Researcher: The target is a DUF985 domain-containing protein from Micrococcales.

Target sequence: MRTAEQIIAELKMKPIPGEGAWFVEGPRTQELSSILVLLTSAADGFSAMHQLEIDEGWQWLEGAPAALLRLKESPRRNHGTLTLLSAQRRQMLVRRGVWQGAATMGDWTLLSCWCSPAYRPQHFTLGERDDLTGKFPEYAAEIAALTRP

Starting antibody Fv, with heavy (H:) and light (L:) chains each numbered sequentially: VH: EVQLQESGPSLVKPSQTLSLTCSVTGDSILFVSWSWIRKFPGNKLEYMGYISDSGMKNYHPSLKSRISITRDTSKNQHYLQLSSVTTEDTATYYCANRYLDYWGEGTLVTVSA VL: DIVLTQSPATLSVTPGDSVSLSCRASQSVFLGLHWYQQKSHESPRLLIKYAEDLDSGIPSRFSGSGSGTDFTLSINSVETEDFGMYFCQQDFNKPKTFGGGTKLEIK

Backbone model:
């Protein structure tokens, strides 16, 4: 089984600015964009909590399962969900406006992520620990694990 | 189907080295991480460590100075050595696979003078 | 090390009762919490992986729930074959650790 370092070198992956984890560009049009993402167990290897102004699909490809945290603000009640992405549950759509973050449950997880419309940097907002914990107190521990000081 | 069987002495004297063998059938030792776990009197389980499919080793910090896990891929076997044993090392010892969903039958090792 | 605290330590029940066993982690293990059964003179048997996923061949009366730090194993209508020890185990952080166990015994 390949190591995370071998995969990064093999696919020529780069760090994702702000978010963490590793990526490489995939197919892109004006309506659709994609990347491959590698989550690792290192401190810089998780996908920090962030929010997009566009929809993003997550697709598990290989490796350990990944835990995907989704936190949704709602006028009636804020709520969150942890979902396991794996060979048994490969895909998840995260709708725009939903906070999202992910960690591998093992040494590494390789994923494909797709955005519609095509991703641009102005769509991205990095979550802040204290702000998210205030809005979602029942997930304080998970938010701490999926944010950087 | 994967089968694991522990073997070795059931009685070890204090200060000696406990040595156990795990024999694996139905799978290749080269492609699976193998673990050792022990269960003390009183039902306490302790994960002792593993050897990975690449041969890398990881040990519980409390055992690091006394434990060695090795393997022989040509024999489909992996081995536990625990040095300087005391009566507190009396336990049932299990080998298991990477995901801890296949366990050997376990072997009781008593450390007694 | 992540400490897993199981409660109650012992649960005495009559066949047919439904029960819940608790496992609490000292820090979040996300979904990396697994449940094992060990009957007298047997090896541990995996029941539930990743908090709620039943292992192959496990009866549907067993279910798991929870995430993060609080996890529950439920047995709907306990059968005589279910008596024994139940352990939770985490593998999110190294070293892998087990809970102290819950003994399910006949009343």
């Amino acid at each position: 089984m390949r190591t995370a370092e071998q995969i990064i070198a093999e696919l020529k992956m780069k760090p994702i600015p702000g978010e963490g984890a590793w990526f490489v560009e995939g197919p892109r049009t004006q309506e659709l964009s994609s990347i491959l993402v590698l989550l690792t167990s290192a401190a810089d290897g998780f996908s920090a909590m962030h929010q997009l102004e566009i929809d993003e699909g997550w697709q598990w490809l290989e490796g350990a399962p990944a835990a995907l945290l989704r936190l949704k603000e709602s006028p009636r009640r804020n709520h969150g969900t942890l979902t396991l992405l794996s060979a048994q549950r490969r895909q998840m759509l995260v709708r725009r406006g939903v906070w999202q973050g992910a960690a591998t449950m093992g040494d590494w997880t390789l994923l494909s992520c797709w955005c519609s419309p095509a991703y641009r940097p102005q769509h991205f907002t990095l979550g802040e620990r204290d702000d998210l914990t205030g809005k979602f107190p029942e997930y304080a521990a998970e938010i701490a694990a999926l944010t950087r000081p | 189907e994967v089968q694991l069987q522990e073997s070795g002495p059931s009685l070890v004297k204090p200060s000696q080295t406990l040595s156990l063998t795990c024999s694996v059938t139905g799978d290749s030792i080269l492609f699976v991480s193998w673990s050792w776990i022990r269960k003390f009197p009183g039902n306490k389980l302790e994960y002792m460590g593993y050897i990975s499919d690449s041969g890398m080793k990881n040990y519980h910090p409390s055992l690091k100075s006394r434990i060695s896990i090795t393997r022989d891929t040509s024999k489909n076997q992996h081995y536990l050595q625990l040095s300087s044993v005391t009566t507190e090392d009396t336990a049932t010892y299990y080998c298991a696979n990477r995901y801890l969903d296949y366990w050997g039958e376990g072997t009781l090792v008593t450390v007694s003078a | 090390d992540i400490v897993l605290t199981q409660s109650p330590a012992t649960l005495s029940v009559t066949p047919g009762d439904s029960v819940s066993l608790s496992c609490r982690a000292s820090q979040s293990v996300f979904l990396g919490l697994h449940w094992y059964q060990q009957k007298s003179h047997e090896s541990p048997r995996l029941l539930i992986k990743y908090a709620e996923d039943l292992d192959s061949g496990i009866p549907s009366r067993f279910s798991g729930s929870g995430s993060g730090t609080d996890f529950t194993l439920s047995i709907n209508s306990v059968e005589t074959e279910d008596f024994g020890m139940y352990f939770c185990q985490q593998d999110f952080n190294k070293p892998k650790t087990f809970g102290g166990g819950t003994k399910l015994e006949i009343k």

Modeller: Every structure and binding effect discussed here is a computed prediction, not a measurement.

Researcher: In CDR-L2, L:Asp53 only grazes the target's Leu84. Is the L:D53I design predicted to bind worse than the starting one?

Modeller: No, they're comparable. Isoleucine also just brushes Leu84, so the added hydrophobic surface probably stays exposed. The starting design remains the current lead.

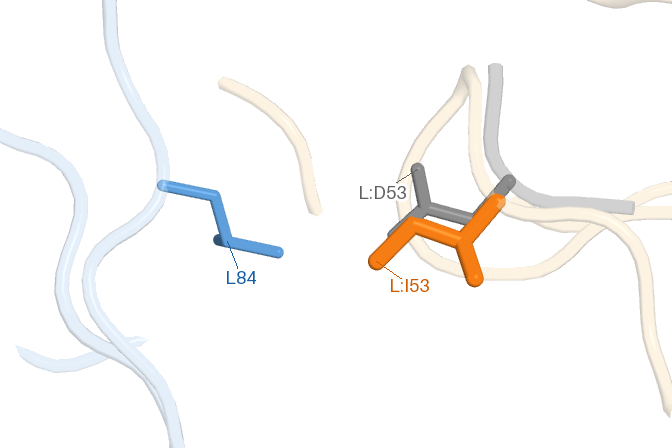
L:D53I beside target Leu84, with the old side chain gray, the new one orange and target residues blue. In every panel, a dashed line is a polar contact in that particular model; the text goes by what most predictions agree on, which may be fewer bonds.

Researcher: L:Phe30, in CDR-L1, nestles among the target's Ala67, Leu82, Met105, Glu142, Ala145 and Leu146. Would L:F30Y help or hurt?

Modeller: Hurt, and badly, by prediction. No reliable bound arrangement emerges, so there are no new contacts to describe. This mostly hydrophobic pocket between strands and a helix may lack room or a hydrogen-bond partner for the hydroxyl. Phenylalanine stays.

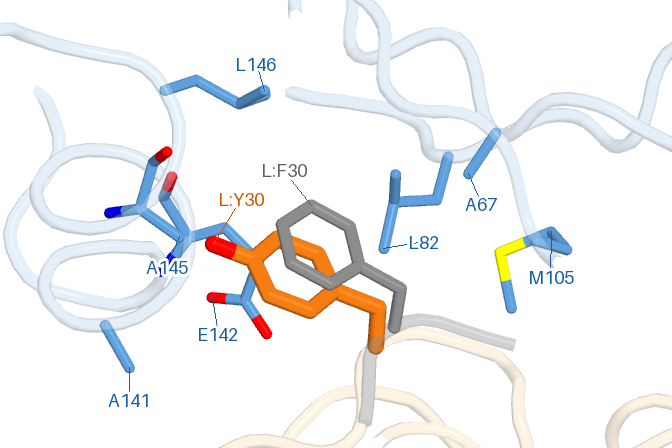
L:F30Y laid onto the earlier pose, among target Ala67, Leu82, Met105, Glu142, Ala145 and Leu146.

Researcher: H:Arg98, in CDR-H3, has marginal contact with the target's Met1. Does H:R98K reduce affinity?

Modeller: No, it raises the predicted affinity. Lysine forms a salt bridge with Asp107 in a target loop. Both side chains are positive, so the shorter one presumably places its charge better. This design becomes the current lead.

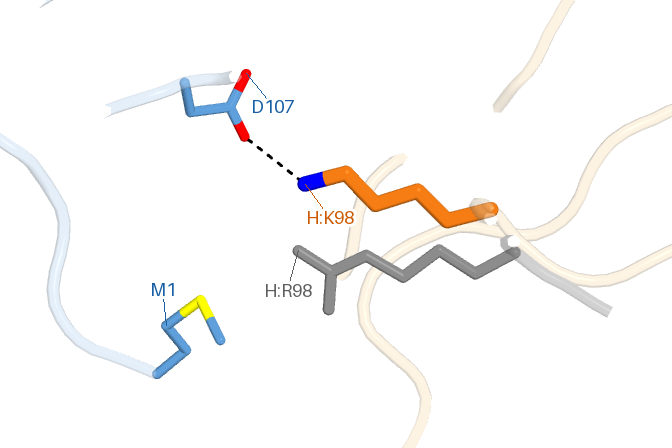
H:R98K with target Met1 and Asp107.

Researcher: In that lead, L:Tyr50 of CDR-L2 rests against the target's Pro65, Leu84 and Met105. Briefly: L:Y50L and binding?

Modeller: It severely impairs predicted binding, and the complex has no dependable placement. Leucine is hydrophobic, but probably cannot replace the reach and flat face of the ring. The edit is dropped.

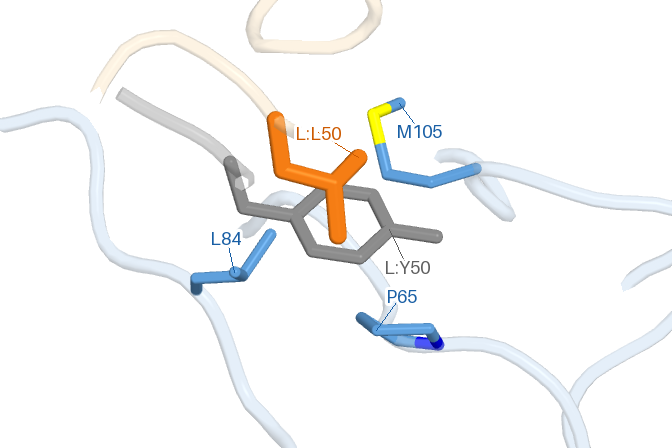
L:Y50L with target Pro65, Leu84 and Met105.

Researcher: Would L:Y50P, replacing that same ring, make the binder better?

Modeller: Probably not; it looks far worse, and how it would dock is uncertain. Proline offers little surface to span Pro65, Leu84 and Met105, and its constrained backbone may also distort CDR-L2. Tyrosine stays.

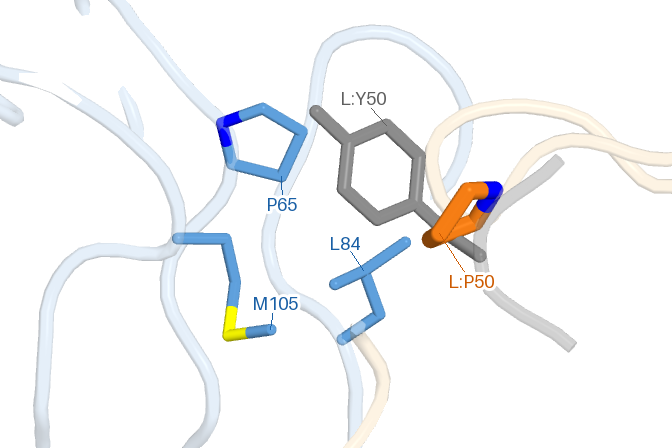
L:Y50P laid onto the earlier pose, near target Pro65, Leu84 and Met105.

Researcher: L:Phe92, in CDR-L3, leans on the target's Met105. Would the L:F92Y design bind weaker than the current lead, or stronger?

Modeller: Weaker, most likely. Tyrosine still meets Met105, while L:Ser28 loses its contact with the target's Ala141. The hydroxyl may nudge the binder slightly, though the contacts don't settle the cause. The lead is unchanged.

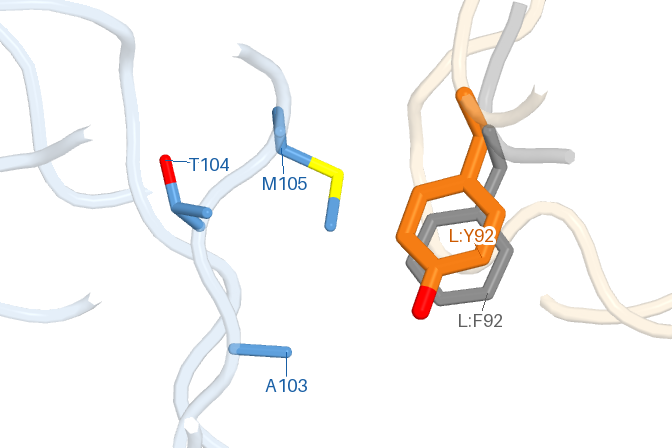
L:F92Y beside target Ala103, Thr104 and Met105.

Researcher: Back to L:Tyr50, over the target's Pro65, Leu84 and Met105. Is the L:Y50E design worse at binding than the current lead?

Modeller: Yes, far worse in the prediction, with no trustworthy pose. A carboxylate is a poor match for those nonpolar neighbours. Since leucine and proline also fare badly, losing the aromatic ring is the likely common cause. We keep tyrosine.

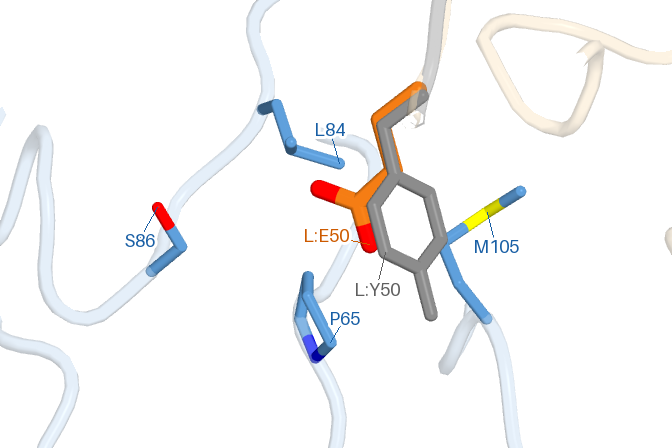
L:Y50E laid onto the earlier pose, near target Pro65, Leu84, Ser86 and Met105.

Researcher: L:Leu31, in CDR-L1, lies along the target strand carrying Leu82, Thr83 and Leu84. Would L:L31F help or hurt?

Modeller: Help, by a large predicted margin. Phenylalanine keeps those contacts and also reaches the target's Ala67 and Met105. Nearby, L:Glu52 takes over from L:Tyr50 against Leu84. The broad ring seems to fill hydrophobic space that leucine leaves open. This is now the current lead, carrying H:R98K+L:L31F.

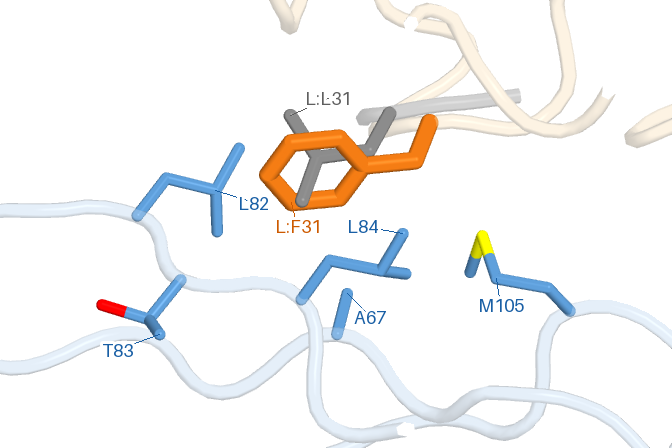
L:L31F against target Ala67, Leu82, Thr83, Leu84 and Met105.

Researcher: So L:Phe31 covers the target's Ala67, Leu82, Thr83, Leu84 and Met105. Does L:F31Q reduce affinity?

Modeller: Yes, predicted affinity falls sharply, and the bound geometry becomes uncertain. Glutamine likely covers the patch poorly and brings a polar amide into largely nonpolar surroundings. It isn't kept.

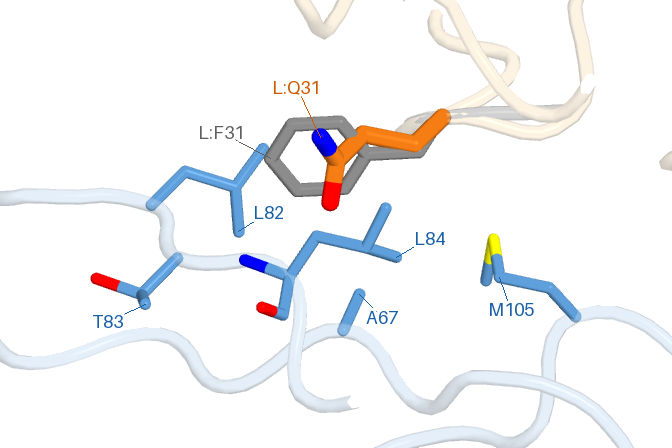
L:F31Q laid onto the earlier pose, near target Ala67, Leu82, Thr83, Leu84 and Met105.

Researcher: And on that same patch, what does L:F31M do to binding?

Modeller: It strongly impairs it, as modelled. Methionine touches Ala67 and the Leu82 to Leu84 stretch but misses the target's Met105, and Leu84 passes back from L:Glu52 to L:Tyr50. As with leucine, hydrophobicity without a broad, rigid ring seems insufficient. The lead holds.

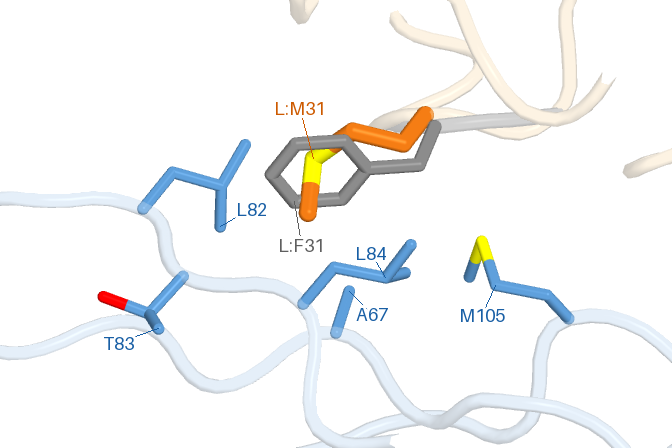
L:F31M with target Ala67, Leu82, Thr83, Leu84 and Met105.

Researcher: Would L:F31H, putting a different ring on that patch, make the binder better?

Modeller: Probably not; it looks much worse. Histidine retains Leu82, Thr83 and Leu84 but loses Ala67 and Met105. Its ring is smaller and more polar, which suggests the site needs size and hydrophobicity together. Phenylalanine stays.

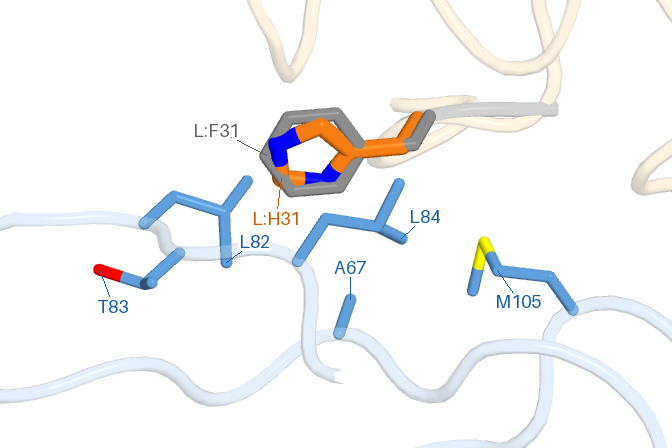
L:F31H with target Ala67, Leu82, Thr83, Leu84 and Met105.

Researcher: In the current lead, L:Asp53 skims the target's Leu84, Ser86 and Gln88. Would L:D53I bind weaker or stronger in this background?

Modeller: Stronger, most likely. Isoleucine now sits firmly against Leu84 and Gln88. The same edit was neutral earlier, so the intervening edits may have brought this loop within packing distance; L:L31F did rearrange contacts around Leu84. The current lead becomes H:R98K+L:L31F+L:D53I.

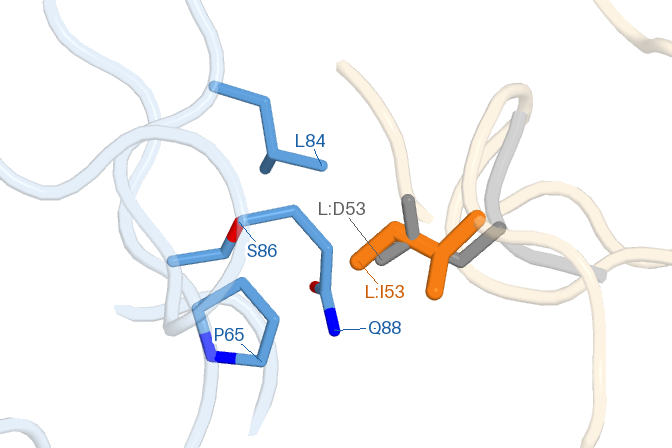
L:D53I with target Pro65, Leu84, Ser86 and Gln88.

Researcher: H:Met56, in CDR-H2, makes no lasting contact with the target. Is the H:M56D design worse at binding than the current lead?

Modeller: No, the predictions are comparable. Aspartate makes no stable contact either, so its charge probably has nothing on the target to act on. Methionine is retained.

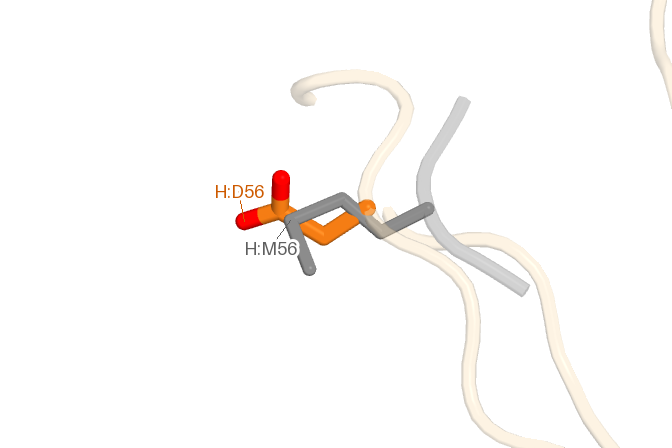
H:M56D, with no target residue close enough to draw.

Researcher: L:Pro95, in CDR-L3, also has no consistent target contact. Would L:P95L help or hurt?

Modeller: Neither, really, in the model. Leucine stays clear of the target too, and any change in the loop's flexibility appears not to matter to the interface. The lead keeps proline.

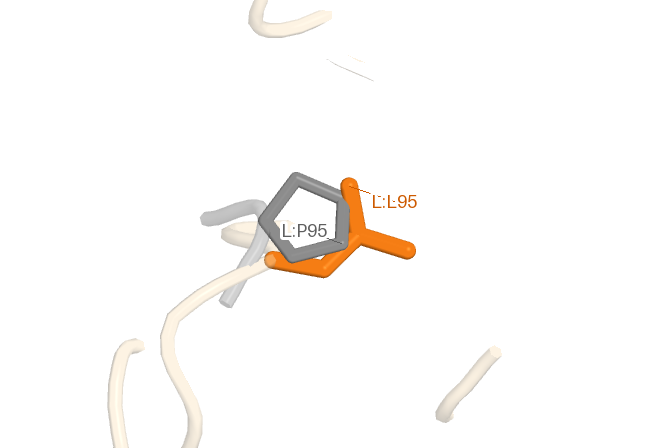
L:P95L, with no target residue near enough to be shown.

Researcher: L:Phe30 still sits among the target's Ala67, Leu82, Met105, Glu142, Ala145 and Leu146. With the edits now in place, does L:F30Y reduce affinity?

Modeller: Yes, the predicted loss is large, and again no credible complex forms. The improvements elsewhere apparently cannot offset a hydroxyl in this pocket. The edit is dropped.

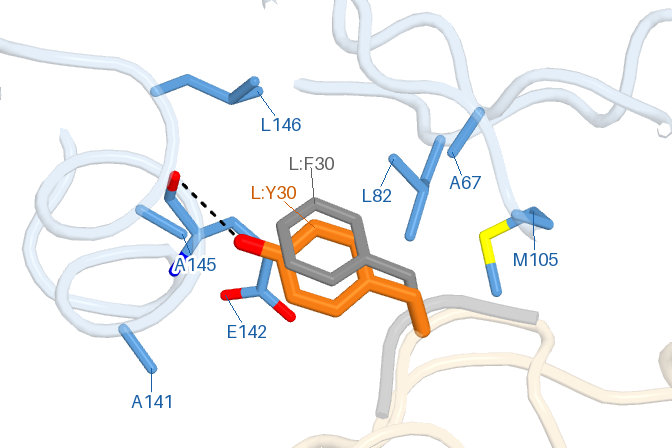
L:F30Y laid onto the preceding lead's pose, among target Ala67, Leu82, Met105, Glu142, Ala145 and Leu146.

Researcher: Which design is best overall?

Modeller: H:R98K+L:L31F+L:D53I. It is predicted to bind far better than the starting design, with a confidently modelled interface.

Its sequence is: VH: EVQLQESGPSLVKPSQTLSLTCSVTGDSILFVSWSWIRKFPGNKLEYMGYISDSGMKNYHPSLKSRISITRDTSKNQHYLQLSSVTTEDTATYYCANKYLDYWGEGTLVTVSA VL: DIVLTQSPATLSVTPGDSVSLSCRASQSVFFGLHWYQQKSHESPRLLIKYAEILDSGIPSRFSGSGSGTDFTLSINSVETEDFGMYFCQQDFNKPKTFGGGTKLEIK

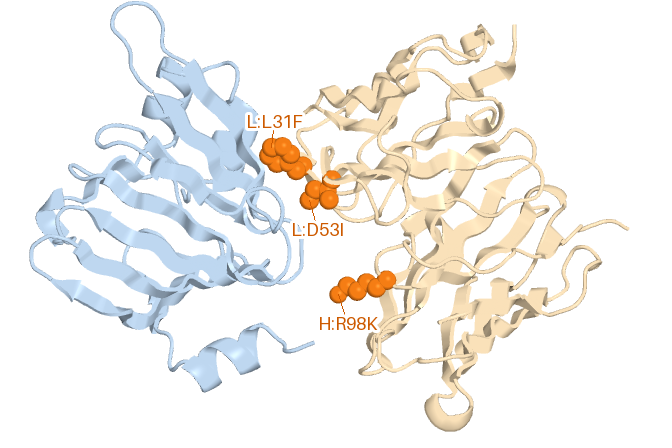
The whole final complex, with the target pale blue, the binder pale orange and side chains that differ from the start as orange spheres.

Researcher: What does this target want from a binder?

Modeller: The predictions favor a cluster of light-chain aromatics over the target's hydrophobic surface around Leu82, Leu84 and Met105. L:Phe30 fills the pocket beside the helix, L:Phe31 bridges from the strands to Met105, L:Tyr50 covers Pro65 and Met105, and L:Phe92 meets Met105 as well. Hydrophobic L:Ile53 adds packing on Leu84 and Gln88, though its benefit appears only with the other edits present.

Around that core, H:Lys98 pairs with the target's Asp107 and is preferred to arginine. L:Glu52 pairs with Arg89, L:Ser28 hydrogen-bonds to Glu142, and framework L:Ser67 touches Leu82, although edits at those positions are untested.

The predictions argue against adding a hydroxyl to L:Phe30 or L:Phe92, removing the ring of L:Tyr50, or putting smaller or more polar side chains in place of L:Phe31. The edits at H:Met56 and L:Pro95, away from the target, offer no predicted gain.